# Fitting a small binder to KefC

A methionine, with its flexible, sulfur-bearing side chain, lay in a nonpolar stretch of our target's surface, close to a cluster of aspartates. That target was the glutathione-regulated potassium-efflux system protein KefC from Dehalobacterium formicoaceticum, and we began with a 90-residue minibinder. Nothing here was measured: the structures were predicted, and every verdict on binding came from a computed assessment of the interface.

The target sequence: MKLFEKKKTDYTVIIGCGRFGSSLANALCNGGGVVLVIDRNNDAFSKIVAPSLYLGFTTLIGDATDIDVLREAQVEKATAVIVATNNDNTNIMIAQIVKELFKKERVIAKLNDTERECVYRKLGIDTISPAALFVKESCSWLSGAQEAVDV

The starting binder: NSPLKPSKDPKKYSFALRIYHGLLIRFVEGDGDDENDGEELSEEQAQERLDERVRILRKHLKELEVEYDEEEVRRIFREEYEEYMRRRRQ

Backbone model:
Amino acid sequence: MKLFEKKKTDYTVIIGCGRFGSSLANALCNGGGVVLVIDRNNDAFSKIVAPSLYLGFTTLIGDATDIDVLREAQVEKATAVIVATNNDNTNIMIAQIVKELFKKERVIAKLNDTERECVYRKLGIDTISPAALFVKESCSWLSGAQEAVDV
Amino acid sequence: NSPLKPSKDPKKYSFALRIYHGLLIRFVEGDGDDENDGEELSEEQAQERLDERVRILRKHLKELEVEYDEEEVRRIFREEYEEYMRRRRQ
């Protein structure tokens, strides 16, 4: 039944415009969706080097632990929310707010302290740990080289 | 021992506690984006940070319908900050 169907547009909210958040924003600007980046510091947005003519990109200055900032961003309408500030505690708190108050399930948080990952997963919070990924890949690379020697 | 008063909705109360503790940690340790992380705050800076954290907490606790003692929150946040800074000076 396709009598009329609008093209669905991704709406990605990125919280934090540090190295990870700005790199992600730059990568998504080629995808044709809408991207909103939230950071407390207006100067952080200078890291986004996407063309100024990308009409799907916007910014919001604010503290995303503040429910009014998340309301202004309309996070409940986001197809995904990615929380990538520099502080693990802040990231988990924002992810919890997005899931619990805004009922948005597709949220993921950057987490550097891998010791806490199991606890947060049990709370229903998806995480990505750049450090854990690097360790995993490094160990895999070392095991491949060491396995060849040991055999 | 939290300044949040128990609520008939244990899920909302549990979530309110997580918000409270998260904001306490942000007050004591800073935001991680702040070049002043780890530096001792002036009284004016400490008061400004405290007011902002309490403002955010107030909004969440109103949304969650959890009552709390705001003066006790302010006292605890300051005590924890002073203890944190005392430990770092050792």

The binder's first helix lay along the target's Asn89, Met93, Ile97 and Glu100. Its second helix faced the target's stretch from Asp63 to Arg71, and a binder loop reached toward the target's Arg40. Each variant was built on, and compared with, the best design so far, which we'll call the template.

## 1. Binder positions 56 and 59

We introduced histidine in place of Ile56 and threonine in place of Lys59, and what we got was a steep decline in predicted binding. Both original residues had rested against the target's Asp66, and the lysine had formed salt bridges with Asp66 and Asp68. The variant could not be placed reliably on the target. Losing a positive charge beside those acids may have hurt, but we couldn't separate the replacements.

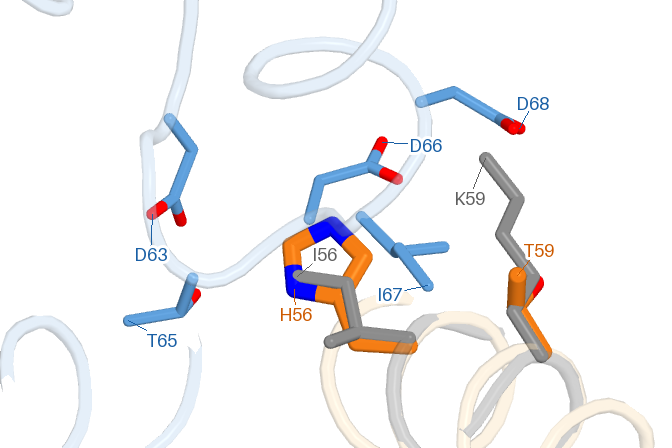
Binder Thr59 and His56 near the target's Asp66, Ile67 and Asp68, with old side chains gray, new ones orange and target residues blue. In every panel, a dashed line is a polar contact in that particular model; the description keeps to bonds found in a majority of the models.

## 2. Binder position 56

Next came tyrosine in place of Ile56; relative to the template, modelled binding deteriorated sharply. The tyrosine still met the target's Asp66 and added a hydrogen bond to its Asp63. Elsewhere, though, binder Arg18 lost its salt bridge to Glu100, Asp33 its hydrogen bond to Asn86, and Lys59 its close fit against Asp66. The bulky ring may have shifted the whole binder.

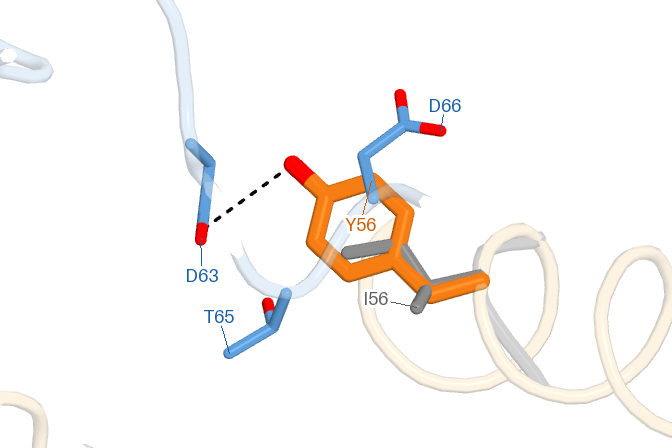
Tyrosine in place of binder Ile56, with the target's Asp63, Thr65 and Asp66.

## 3. Binder positions 23 and 56

Serine in place of Leu23 and alanine in place of Ile56, when compared with the template, produced much looser predicted binding. The leucine had leaned on the target's Met93 and the isoleucine on its Asp66, and the smaller side chains only grazed those partners. New hydrogen bonds elsewhere, to the target's Thr90 and Asn87, apparently could not make up for the lost packing.

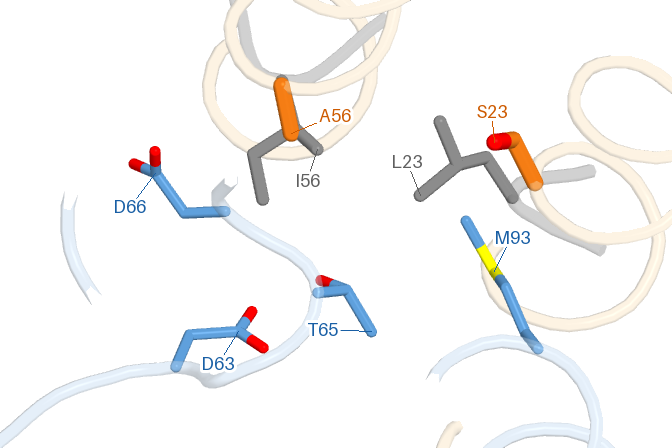
Binder Ala56 and Ser23, with the target's Asp66 and Met93.

## 4. Binder position 60

With tyrosine in place of His60, what we got was an improvement in predicted binding. The histidine had hydrogen-bonded to the backbone of the target's Thr65 and touched Ile67 and Ile97. Tyrosine preserved all that, added a hydrogen bond to the Ile67 backbone, and settled against Thr65 and Leu101 too. A larger ring with a polar tip seemed to suit nonpolar side chains bordered by accessible backbone. This variant became the template.

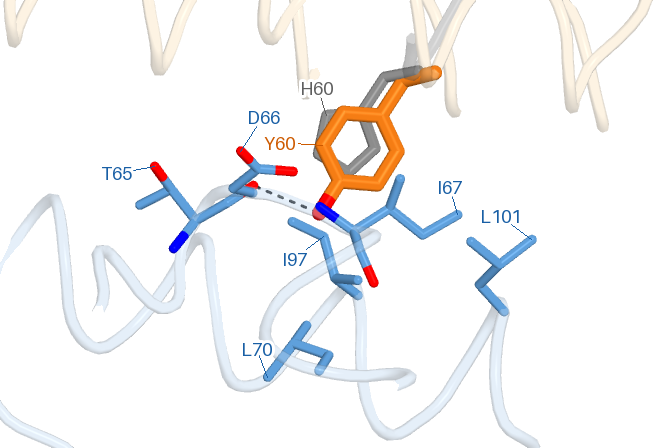
Tyrosine in place of binder His60, among the target's Thr65, Ile67, Ile97 and Leu101.

## 5. Binder position 52

Then came histidine in place of Glu52, and computed binding persisted essentially unchanged. The glutamate had sat near the like charge of the target's Asp63, whereas histidine touched that aspartate and hydrogen-bonded to it. The contacts looked more favorable, so they didn't explain the flat result. The template kept Glu52.

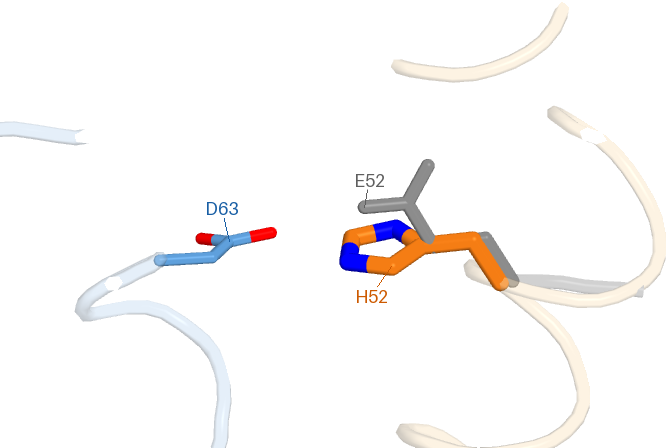
Histidine in place of binder Glu52, beside the target's Asp63.

## 6. Binder position 33

Glutamate in place of Asp33 produced predicted binding about equivalent to the template's. In this template, the loop aspartate had no consistent partner. The longer glutamate approached the like charge of the target's Asp39, and binder Phe15 lost touch with Leu101, but neither change appeared to matter much. Asp33 stayed.

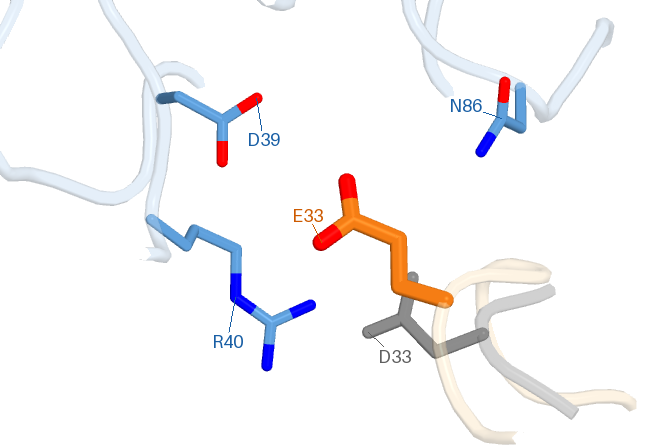
Glutamate in place of binder Asp33, with the target's Asp39, Arg40 and Asn86.

## 7. Binder position 60

We introduced arginine in place of Tyr60 and got a severe decline in modelled binding. The tyrosine had joined backbone hydrogen bonds with packing against the target's Ile67, Ile97 and Leu101; with arginine, no dependable bound arrangement emerged. Arginine can donate hydrogen bonds too, but its flexible, charged side chain was probably a poor match for those nonpolar neighbors.

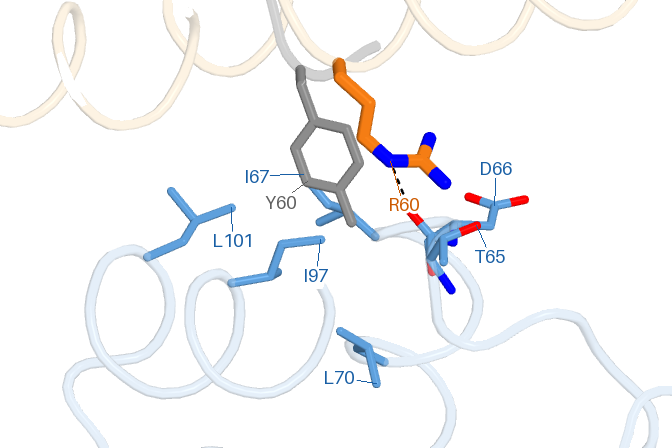
Arginine in place of binder Tyr60, with the target's Thr65, Ile67, Ile97 and Leu101.

## 8. Binder positions 15 and 22

Next were leucine in place of Phe15 and phenylalanine in place of Gly22; relative to the template, predicted binding improved. Phe15 had spanned the target's Gln96, Ile97, Glu100 and Leu101, while leucine met only Glu100. Gly22 had just brushed the target's Met93, while the new ring lay across Thr65, Asn89, Thr90 and Met93. Nearby, binder Ile19 took over from Leu23 against that methionine. This variant alone couldn't tell us which replacement helped, and both entered the template.

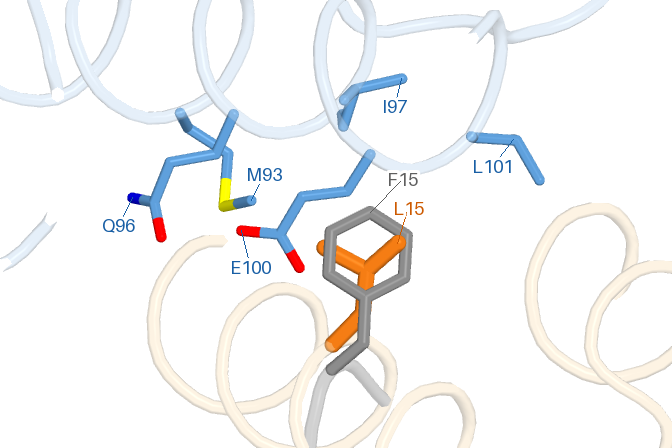
Leucine in place of binder Phe15, with the target's Gln96, Ile97, Glu100 and Leu101.

## 9. Binder positions 56 and 59

Phenylalanine in place of Ile56 and tyrosine in place of Lys59 produced far looser computed binding. Phenylalanine still lay against the target's Asp66, but tyrosine gave up the lysine's salt bridges to Asp66 and Asp68 and only skimmed Ile67 and Asp68. Lost charge pairing was a plausible cause, although a ring at position 56 had already fared badly on its own.

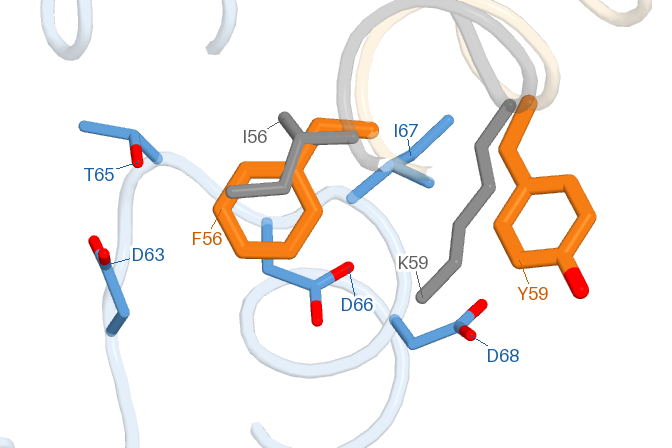
Binder Tyr59 and Phe56, with the target's Asp66, Ile67 and Asp68.

## 10. Binder positions 19 and 26

We introduced phenylalanine in place of Ile19 and tyrosine in place of Arg26, and predicted binding fell steeply. Position 19 left the target's Met93 for Gln96 and Leu101, while keeping Ile97. At position 26, tyrosine removed a like-charge encounter with the target's Arg40, but traded a salt bridge to Asp63 for a hydrogen bond and lost the hydrogen bond to Thr65. Binder Arg18 also lost its salt bridge. Either ring could have been responsible.

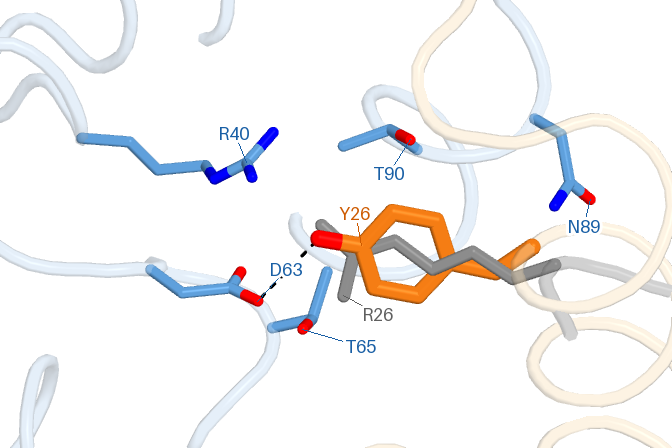
Tyrosine in place of binder Arg26, with the target's Arg40, Asp63 and Thr65.

## 11. Binder position 22

Then came glycine in place of Phe22; relative to the template, modelled binding held about level. The ring's packing vanished, but the glycine backbone hydrogen-bonded to the target's Asn89, and binder Leu23 and Ile25 returned to Met93 and Asn89, perhaps compensating. This suggested that the earlier paired gain owed more to Leu15, though its sparse contacts didn't show why. The template retained Phe22.

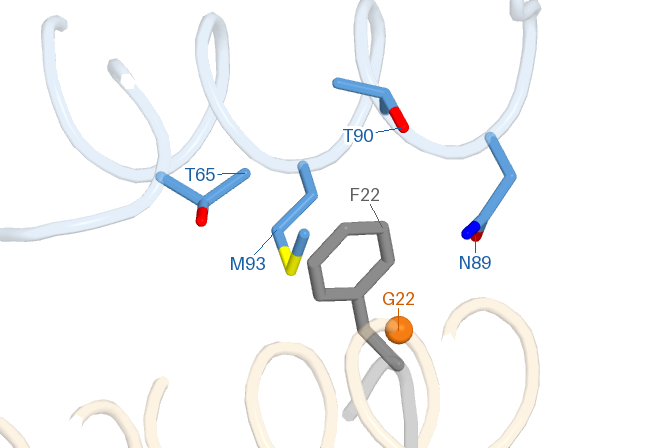
Glycine in place of binder Phe22, with the target's Thr65, Asn89, Thr90 and Met93.

## 12. Binder position 33

Serine in place of Asp33, when compared with the template, produced roughly equivalent predicted binding. The aspartate now made glancing contact with the target's Arg40 and Asn86, and serine hydrogen-bonded to Arg40. Such a bond on a loop, probably competing with water, may have been worth little. We did not carry it forward.

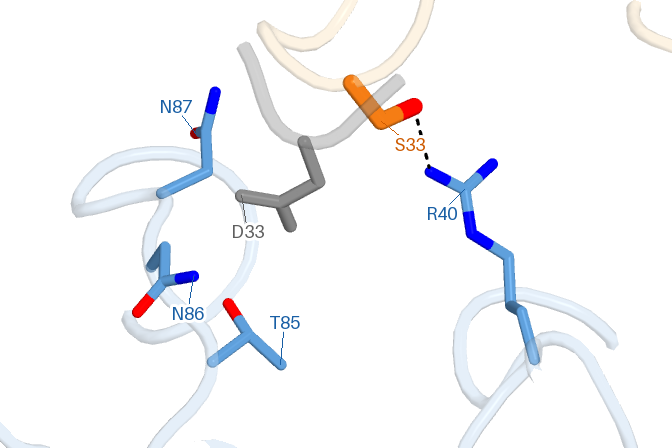
Serine in place of binder Asp33, near the target's Arg40 and Asn86.

## 13. Binder positions 22 and 63

With threonine in place of Phe22 and aspartate in place of Glu63, we got a decline in computed binding. Threonine still met the target's Asn89 and Met93, but missed Thr65 and Thr90. The shorter acid kept the salt bridge to the target's Arg71 while losing contact with Ile67 and Leu101. Since the ring had proved dispensable, glutamate's reach may have mattered, though threonine could have carried its own cost.

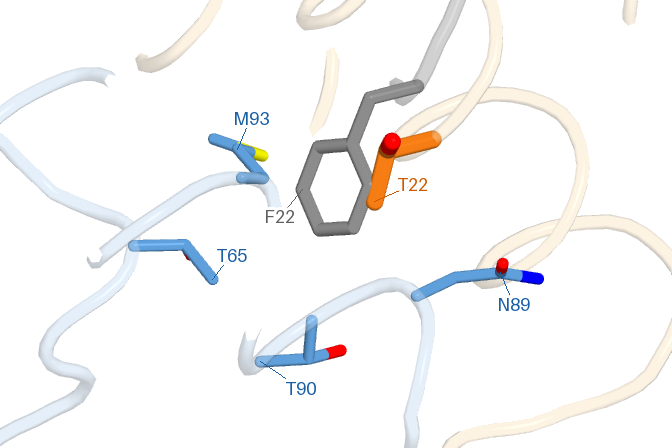
Threonine in place of binder Phe22, with the target's Thr65, Asn89, Thr90 and Met93.

## 14. Binder positions 22 and 60

Next were leucine in place of Phe22 and phenylalanine in place of Tyr60, and predicted binding deteriorated greatly. Leucine kept only the target's Met93 from the old ring's partners and picked up Ile92. Phe60 retained most of the tyrosine's packing but, lacking a hydroxyl, lost the hydrogen bonds to the target's Thr65 and Ile67 backbone. That made the hydroxyl a likely explanation, without clearing the leucine.

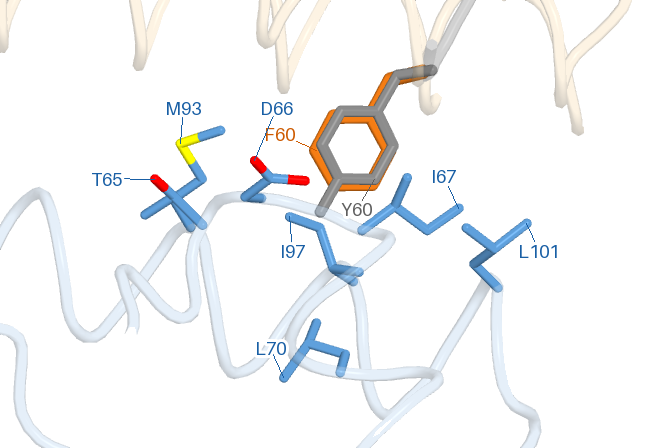
Phenylalanine in place of binder Tyr60, with the target's Thr65, Ile67, Ile97 and Leu101.

## 15. Binder position 55

Methionine in place of Arg55 produced much the same modelled binding as the template. The arginine had paired with the target's Asp66 in the starting design but by now had no lasting contact, and methionine merely grazed that residue. The charge seemed to contribute little here, and the template stayed as it was.

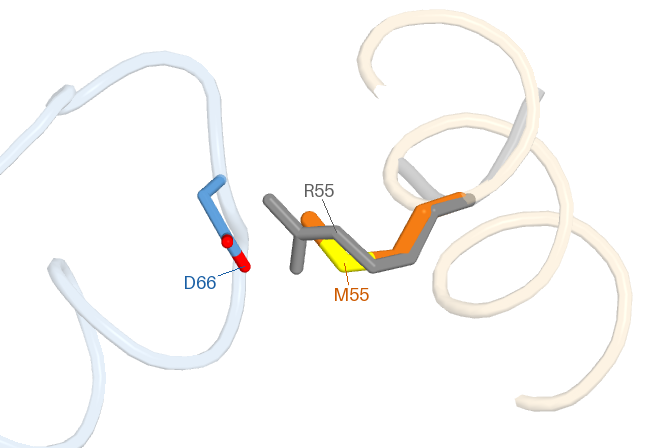
Methionine in place of binder Arg55, beside the target's Asp66.

## 16. Binder position 15

We introduced tyrosine in place of Leu15, and what we got was a large drop in predicted binding. Both residues rested on the target's Glu100, but the variant lost contacts elsewhere: binder Arg18 with Glu100, Ile19 with Ile97, and Glu63 with Leu101. Phenylalanine had been accommodated here earlier, so perhaps the added hydroxyl, or a ring in this altered setting, unseated the neighbors.

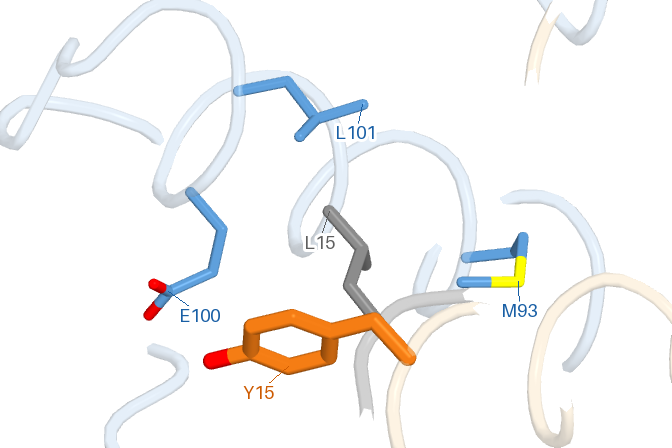
Tyrosine in place of binder Leu15, with the target's Met93, Glu100 and Leu101.

## 17. Binder position 33

Then came asparagine in place of Asp33; relative to the template, computed binding was essentially unmoved. The neutral amide lay against the target's Arg40, which the aspartate had only brushed. Together with glutamate and serine, it suggested a position indifferent to charge and modest size changes. Asp33 remained.

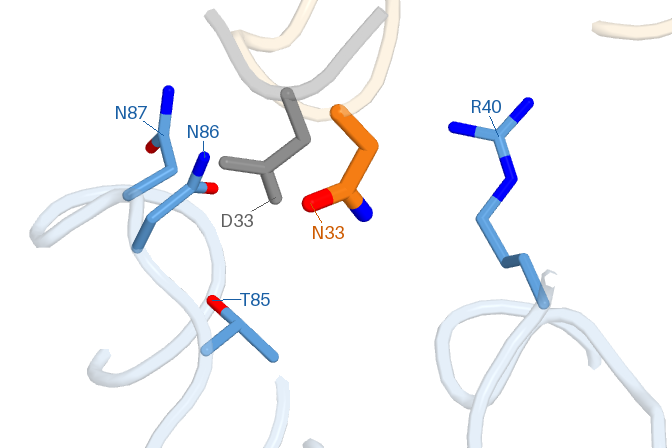
Asparagine in place of binder Asp33, near the target's Arg40 and Asn86.

## 18. Binder positions 18 and 22

Histidine in place of Arg18 and glutamate in place of Phe22 produced far looser predicted binding than the template. Histidine kept a hydrogen bond to the target's Gln96 but lost the salt bridge to Glu100. Glutamate held on only to the target's Met93, putting a charge against a nonpolar side chain. Either could have been costly, and neither was kept.

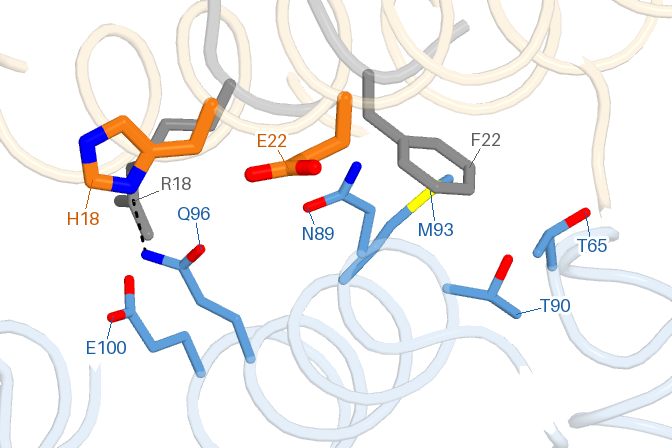
Binder Glu22 and His18, with the target's Met93, Gln96 and Glu100.

## What the site wanted

The best design was variant 8, carrying Leu15, Phe22 and Tyr60. Its interface was modelled with confidence, and its predicted binding was far better than the starting binder's.

Its sequence: NSPLKPSKDPKKYSLALRIYHFLLIRFVEGDGDDENDGEELSEEQAQERLDERVRILRKYLKELEVEYDEEEVRRIFREEYEEYMRRRRQ

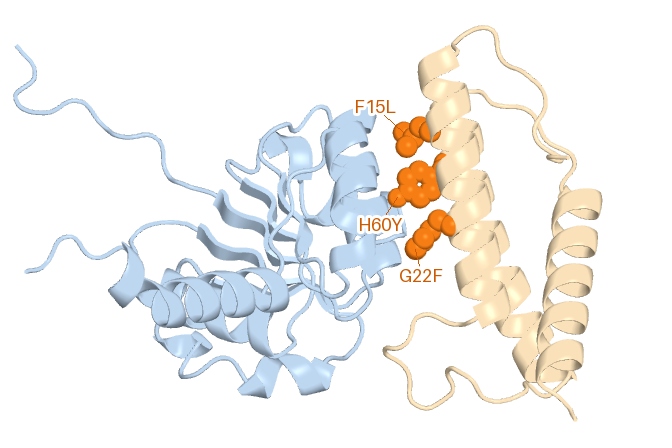
The whole final complex, with the target pale blue, the binder pale orange and side chains that differ from the start as orange spheres.

Most clearly, the predictions favored tyrosine at binder position 60, offering a ring to the target's Ile67, Ile97 and Leu101 and hydrogen bonds to the neighboring backbone. They favored compact nonpolar side chains at binder positions 15 and 56, and designs that kept Ile19 against the target's Met93 and Ile97. Position 22 accepted phenylalanine or glycine, while positions 33, 52 and 55 tolerated the replacements we tried.

Around that center, the favored designs kept complementary charges: binder Arg18 with the target's Glu100, Arg26 with its Asp63, Lys59 with its Asp66 and Asp68, and Glu63 with its Arg71. Those binder residues were only ever replaced alongside another, so their individual worth remained uncertain. The predictions argued against arginine at position 60, against tyrosine at 15 or 56, and, more tentatively, against removing the hydroxyl of Tyr60 or giving up those salt bridges.